# Editing a minibinder against an AAA+ lid domain protein

The target is the AAA ATPase AAA+ lid domain-containing protein from Euteleostomi.

Target sequence, possibly a single domain: MGQREQILKLILENESVDHSVNLVDVSRETDGFSGSDLREMCRDAALLCVRDFVHAQNDSPTEDFIRPIHQSDLQKAVGKMKKSKMAGGHGGLLHAALD

Starting binder sequence: SSADEERERAARKAIRFLKRQLKDNPAAEKYLRRLERLVRKIKEAADAGASEDEIYEYELRFLRLFEKVLRKFGVTSIAARALAEIIAEILKIQ

Co-folded model of the target and the binder:
Amino acid sequence: MGQREQILKLILENESVDHSVNLVDVSRETDGFSGSDLREMCRDAALLCVRDFVHAQNDSPTEDFIRPIHQSDLQKAVGKMKKSKMAGGHGGLLHAALD
Amino acid sequence: SSADEERERAARKAIRFLKRQLKDNPAAEKYLRRLERLVRKIKEAADAGASEDEIYEYELRFLRLFEKVLRKFGVTSIAARALAEIIAEILKIQ
């Protein structure tokens, strides 16, 4: 079992995660990510769930809970991190500045 | 106003989250009542035309008490901390 998959399991151990989430796929998509990157990713995925909760239009007190993290939340978080890494590493080449 | 309604809704959702997390913990009941009282004070102050600074002070007290409850009762998941962040964001939109 890959090291990044184990890190993801540890980060998410106390979170509500949908049963269909495939962390093997997430680990395959995150080549080169540090443990810190993976933590930020999982935080971003959880934020999507919490934003849905806060902004939900239905005012049903008996059904008011934060939905589990789904594969799509993690996929969005992976995509965001990849864009951030590309801008920091490769996007700098669009610019004469070496800073 | 619409911003006042959004703040109140977010604060009440935060309280409902804590009630669900702590439903079997009678020690939490007094803190939940204090959070509810703060929401009522914020609404009453807004309805009375209180200054934004006065309302902000009550909102800050709400957020700090909410965060204290999370720590005191061990509600420390990523989702719980993200909720505190979003509440702080909404309250500061004022």
């Amino acid at each position: 079992m890959g090291q990044r998959e184990q890190i993801l399991k540890l980060i998410l151990e106390n979170e509500s995660v949908d049963h269909s989430v495939n962390l093997v796929d997430v680990s395959r998509e995150t080549d080169g990510f540090s443990g810190s990157d993976l933590r930020e990713m999982c935080r971003d995925a959880a934020l999507l769930c919490v934003r849905d909760f806060v902004h939900a239009q239905n005012d049903s007190p008996t059904e008011d809970f934060i939905r589990p993290i789904h594969q799509s939340d993690l996929q969005k978080a992976v995509g965001k991190m990849k864009k951030s890494k590309m801008a920091g590493g490769h996007g700098g080449l669009l610019h004469a500045a070496l800073d | 106003s619409s911003a006042d309604e959004e703040r109140e809704r977010a604060a009440r959702k935060a309280i409902r989250f804590l009630k669900r997390q702590l439903k079997d913990n009678p020690a939490a009941e007094k803190y939940l009542r204090r959070l509810e009282r703060l929401v009522r004070k914020i609404k009453e102050a807004a309805d009375a035309g209180a200054s934004e600074d006065e309302i902000y002070e009550y909102e800050l007290r709400f957020l700090r008490l909410f965060e204290k409850v999370l720590r005191k009762f061990g509600v420390t998941s990523i989702a719980a901390r993200a909720l505190a962040e979003i509440i702080a964001e909404i309250l500061k939109i004022q």

All structures and outcomes here are computed rather than measured, so read every effect on binding as a prediction.

## E6P

Problem: What does E6P, early in the binder's helix 1, do?

Solution: The design scores level with the template, meaning the best design so far, here the starting sequence. E6 only grazes target H55 and proline makes no lasting contact, so there seems little to lose. The edit is not kept.

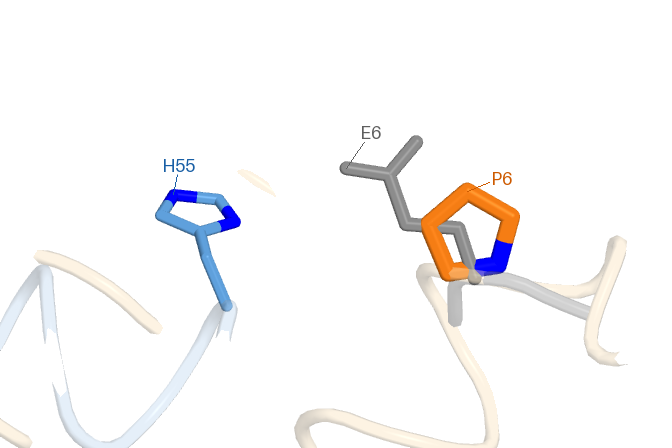
E6P beside target H55, with the old side chain gray, the new one orange and the target blue. Dashes in these pictures mark polar contacts in a single prediction; some don't hold up in repeat predictions, and the text doesn't count them.

## E8V

Problem: How does E8V, also in helix 1, fare?

Solution: It scores above the template and replaces it. Neither glutamate nor valine holds a contact with the target here, so the contacts do not explain the gain.

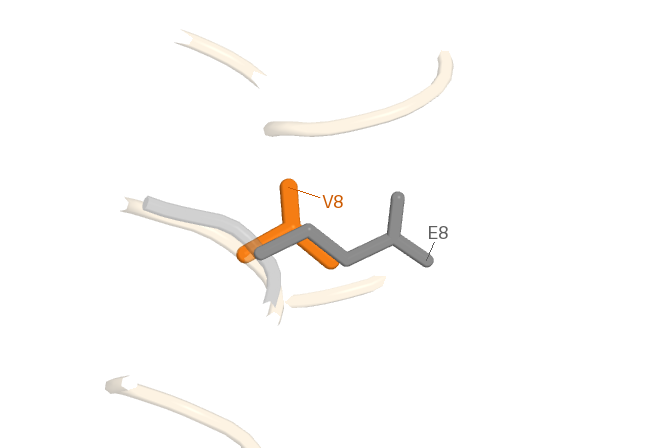
E8V, with no target residue close enough to draw.

## I78Q

Problem: What follows from I78Q in helix 4?

Solution: This design scores far below the template and is discarded. Glutamine keeps the backbone hydrogen bond to target E15 and still lies against target E15 and R43, but loses isoleucine's contact with target A46. The likely cost is a polar amide in a partly buried site that suits a hydrophobic side chain.

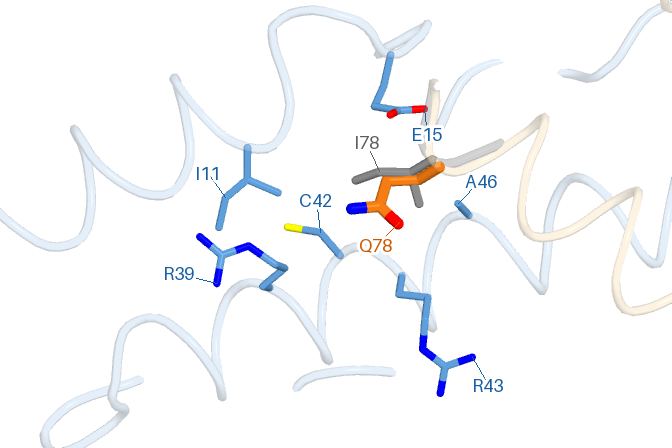
I78Q among target I11, E15, R39, C42, R43 and A46.

## R16I, I55L and I78L

Problem: What happens when R16I in helix 1, I55L in helix 3 and I78L in helix 4 come together?

Solution: The combination scores above the template, and all three edits carry forward. Binder I16 still rests against target D64, without arginine's salt bridge. Binder L78 stays hydrophobic, keeps its hold on target E15, and meets target C42 in place of R43 and A46. Binder position 55 has no stable contact either way. No single edit can be credited.

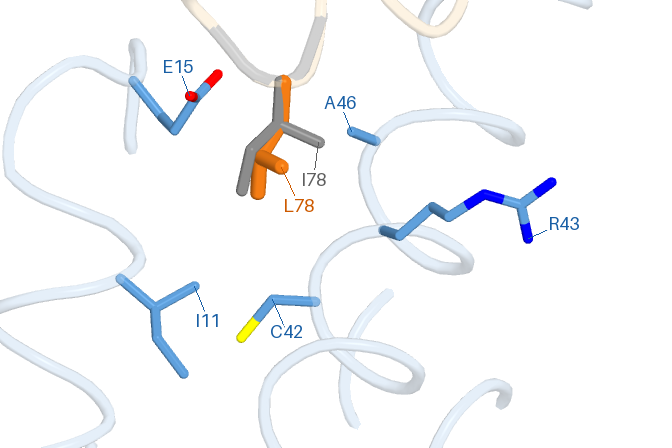
I78L among target I11, E15, C42, R43 and A46.

## T76V and A82R

Problem: Where does a design with the loop edit T76V and the helix 4 edit A82R land?

Solution: It scores below the template, which stands. Binder V76 just brushes target N14. Binder A82 sits against target L47 and V50, whereas arginine keeps L47, leaves V50, and forms a salt bridge to target D44 and a hydrogen bond to the backbone of target R43. It also lies near that arginine's positive charge. These changes plausibly pull in opposite directions, and the drop cannot be assigned to either edit.

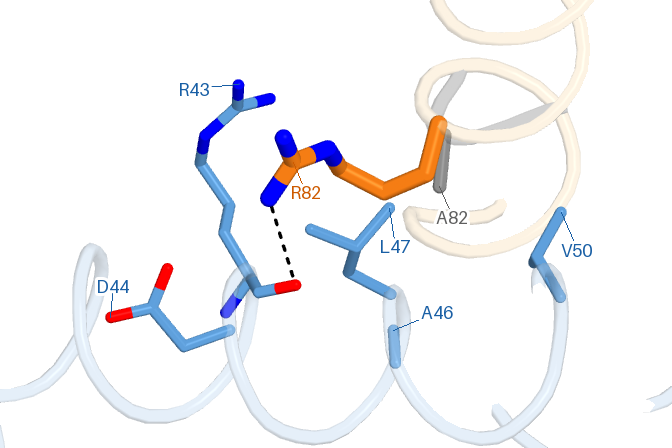
A82R with target R43, D44, A46, L47 and V50.

## R20E, I86P and I90K

Problem: What comes of R20E in helix 1 with I86P and I90K in helix 4?

Solution: The result scores far below the template and is dropped. The binder can no longer be placed reliably on the target. In the template, R20 leans on target F65, I86 nestles among target L47, V50, R51 and V54, and I90 skims target V54 and H55. Proline may disrupt helix 4, though the charge reversal or the added lysine could also contribute.

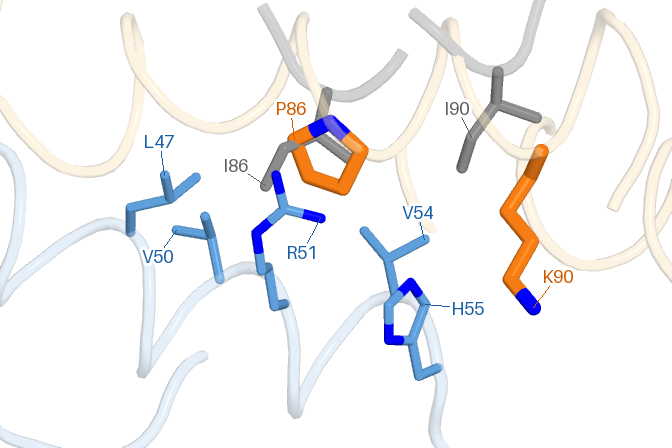
I86P and I90K with target L47, V50, R51, V54 and H55.

## A82R and I86V

Problem: How does A82R fare alongside I86V, one turn along helix 4?

Solution: The pair scores above the template and becomes part of it. Binder R82 again trades target V50 for the D44 salt bridge and the R43 backbone hydrogen bond. The smaller V86 keeps target V50 and V54 but gives up L47 and R51. Elsewhere, binder I16 gains contact with target F53, and binder K13 loses its salt bridge to target D64. Valine may make room for the arginine, but neither edit is tested alone.

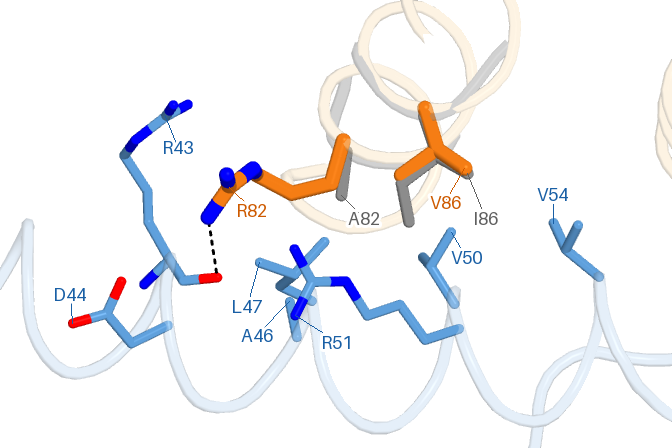
A82R and I86V with target R43, D44, A46, L47, V50, R51 and V54.

## E57G

Problem: What is the effect of E57G in helix 3?

Solution: The design scores about even with the template, so E57 stays. Neither residue engages the target. Glycine generally destabilizes helices, but no penalty shows here.

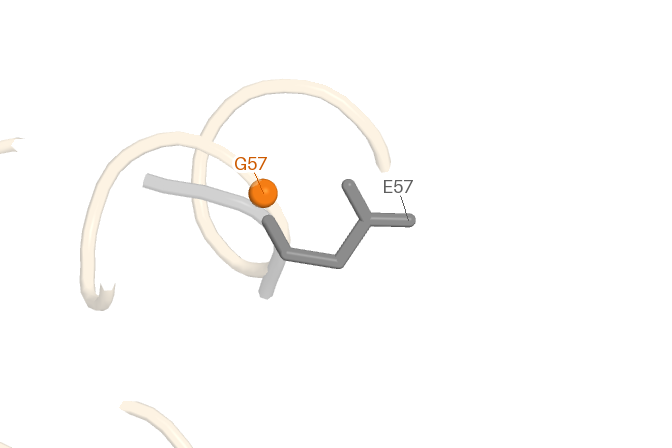
E57G, with no target residue in drawing range.

## F17R

Problem: How does the design respond to F17R in helix 1?

Solution: It scores far below the template, and F17 is retained. The phenylalanine ring lies against target F53 and I66, while the arginine variant has no dependable bound arrangement. Putting a charge into this hydrophobic patch probably removes an anchor of the interface.

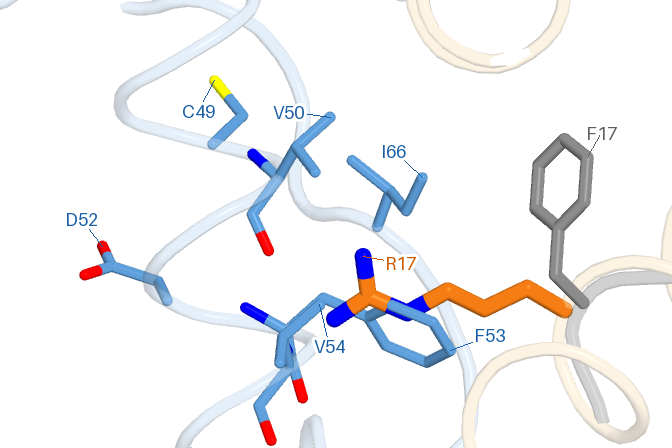
F17R laid onto the template's pose, with target C49, V50, D52, F53, V54 and I66.

## A11V

Problem: Where does A11V in helix 1 leave the design?

Solution: It scores neither clearly above nor below the template and is not adopted. Valine adds bulk but, like alanine, finds no lasting partner on the target.

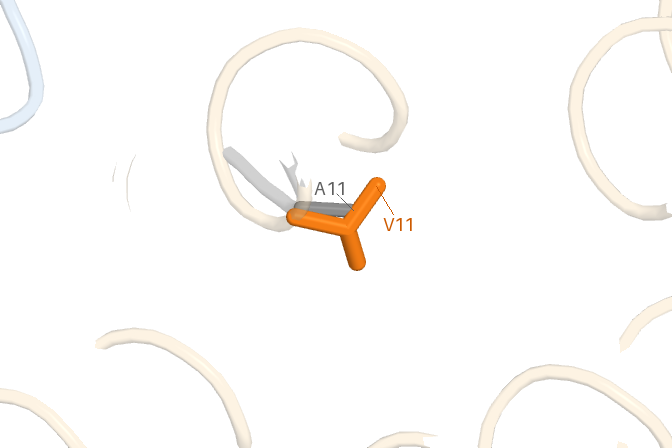
A11V, with no target residue near enough to show.

## K72E

Problem: What does the charge reversal K72E in helix 3 do?

Solution: Design and template score alike, so K72 remains. Neither side chain contacts the target consistently, which may be why the sign of the charge matters little.

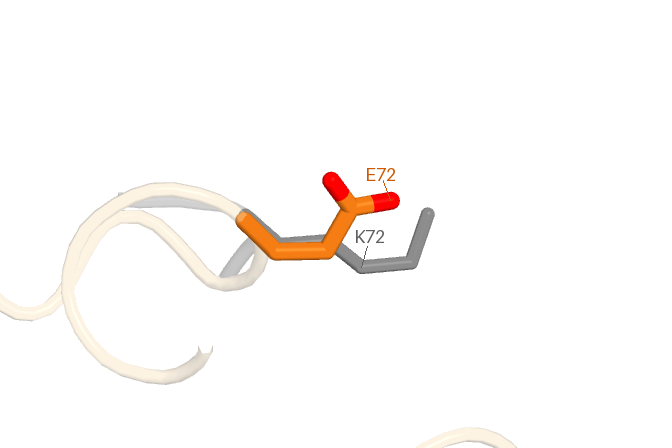
K72E, with the target too distant to draw.

## S2A and A84H

Problem: How do S2A in helix 1 and A84H in helix 4 fare together?

Solution: They score on a par with the template and are left out. Neither position holds a target contact before or after, even though binder residue 84 lies on a helix that meets the target.

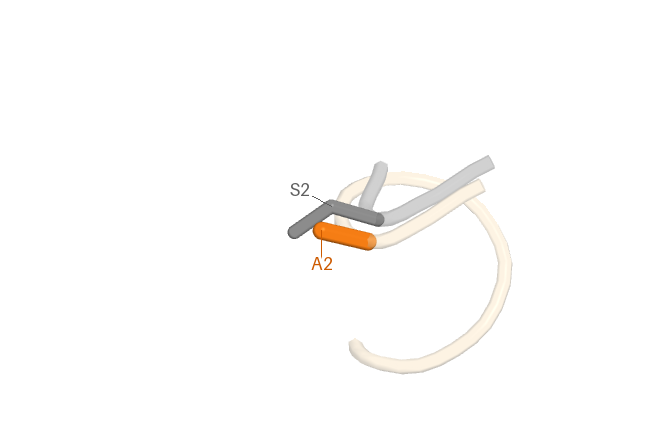
S2A, with no target residue nearby to draw.

## I15V, N25T and E52D

Problem: What results from I15V in helix 1, N25T in a loop and E52D in helix 3?

Solution: The design scores roughly level with the template, which is unchanged. These are chemically mild swaps, and none of the old or new residues engages the target steadily.

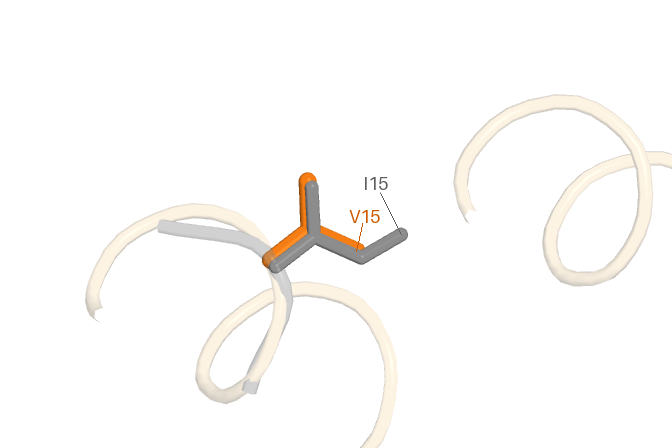
I15V, with no target residue within drawing distance.

## S2A and L32I

Problem: What if S2A is paired with L32I in helix 2?

Solution: This pair scores much like the template and is not carried forward. Removing a hydroxyl and shifting a side-chain branch neither makes nor breaks a stable target contact.

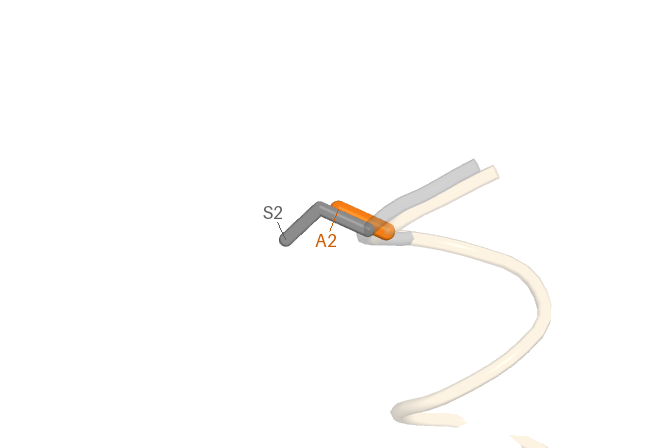
S2A, with no target residue close enough to appear.

## L78F

Problem: What does L78F bring to helix 4?

Solution: It scores about the same as the template, so leucine stays. Phenylalanine keeps the contacts that L78 now has with target E15, C42 and R43, and also reaches target I11 and R39. However, binder A79 loses its backbone hydrogen bond to target E15. The wider packing and the lost bond may offset each other.

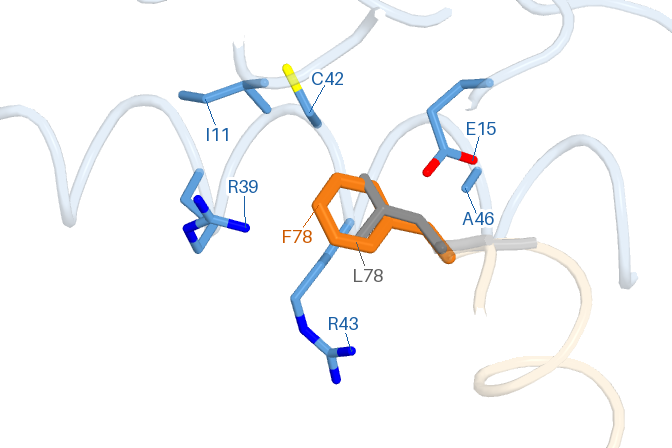
L78F among target I11, E15, R39, C42, R43 and A46.

## A10V and E54V

Problem: How does a design with A10V in helix 1 and E54V in helix 3 compare?

Solution: It scores below the template, and both edits are dropped. Unlike alanine, binder V10 lightly touches target V54, while the binder's own position 54 has no steady contact either way. Binder I16 loses its contact with target F53. A small shift of helix 1, or valine's modest helix propensity, could be responsible, but the edits are not separated.

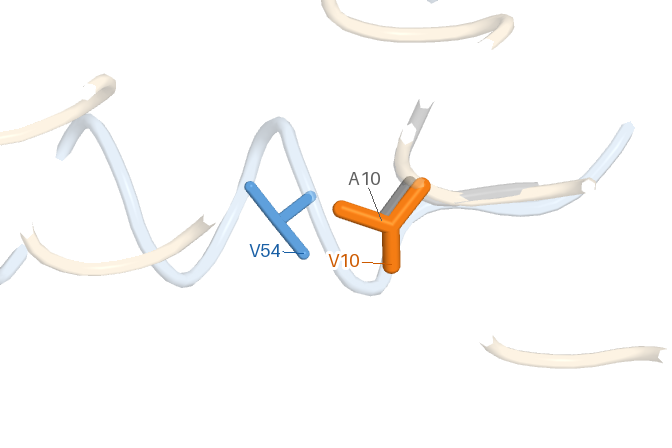
A10V beside target V54.

## E6L and T76V

Problem: What happens with E6L in helix 1 plus the loop edit T76V?

Solution: The design scores even with the template and is set aside. Leucine grazes target H55 just as glutamate does, and V76 gains a faint touch on target N14. Such marginal contacts seem to count for little.

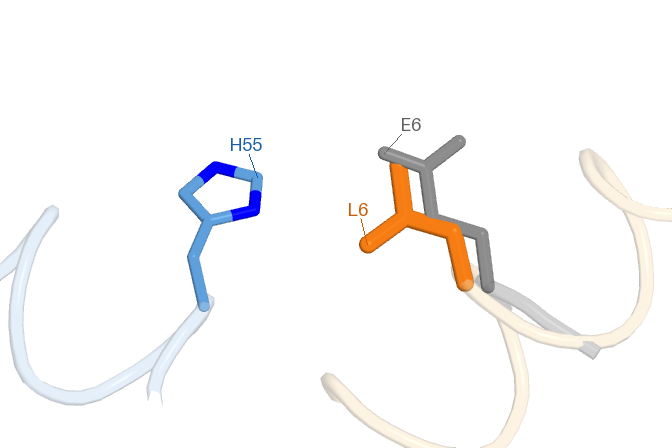
E6L beside target H55.

## E57G, T76V and R81Q

Problem: What do E57G and T76V do in company with R81Q in helix 4?

Solution: Together they score level with the template, so none is kept. Binder positions 57 and 76 make no lasting contact here. Q81 only skims target R43, where R81 has no steady partner, leaving the interface much as it is.

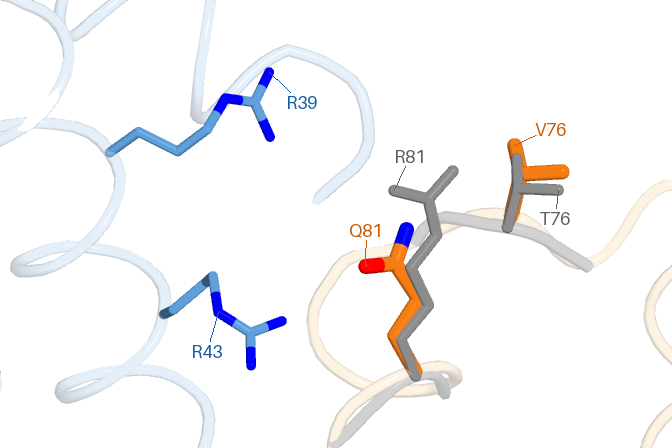
R81Q and T76V with target R39 and R43.

## The resulting design

The best design overall is the template formed by adding A82R and I86V, which also carries E8V, R16I, I55L and I78L. It scores far above the starting design, and its interface is predicted with confidence.

Final binder sequence: SSADEERVRAARKAIIFLKRQLKDNPAAEKYLRRLERLVRKIKEAADAGASEDELYEYELRFLRLFEKVLRKFGVTSLAARRLAEVIAEILKIQ

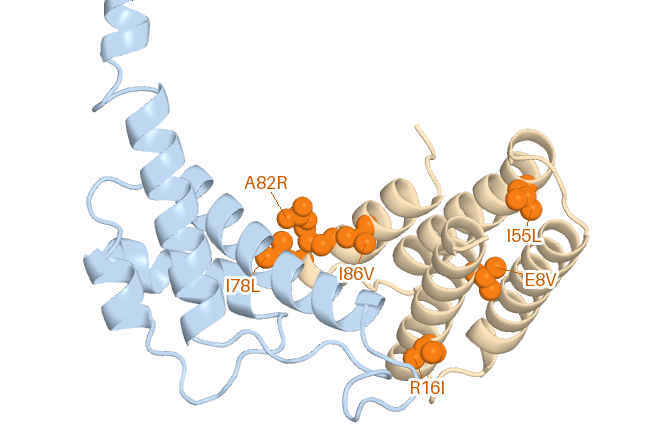
The final complex, with the target pale blue, the binder pale orange and side chains that differ from the start as orange spheres.

## What this target wants from a binder

The predictions favor a hydrophobic center supplied by binder helices 1 and 4. Aromatic F17 meets target F53 and I66, while aliphatic I16, L83 and V86 together cover target V50, F53 and V54. Binder position 78 favors a sizeable nonpolar side chain, with leucine and phenylalanine scoring alike. The backbone at 78 and 79 hydrogen bonds to target E15.

Long polar side chains surround this center. Binder R9 and K13 hydrogen bond to the target backbone, R20 rests on target F65, and E85 pairs with target R43. Arginine at binder position 82 reaches target D44 and is favored together with valine at 86, but not in the design with V76 and I86.

The predictions argue against glutamine at binder position 78, arginine at 17, and the combination of R20E, I86P and I90K, and less strongly against A10V with E54V. Edits away from the interface mostly leave predicted binding unchanged, with E8V an unexplained exception.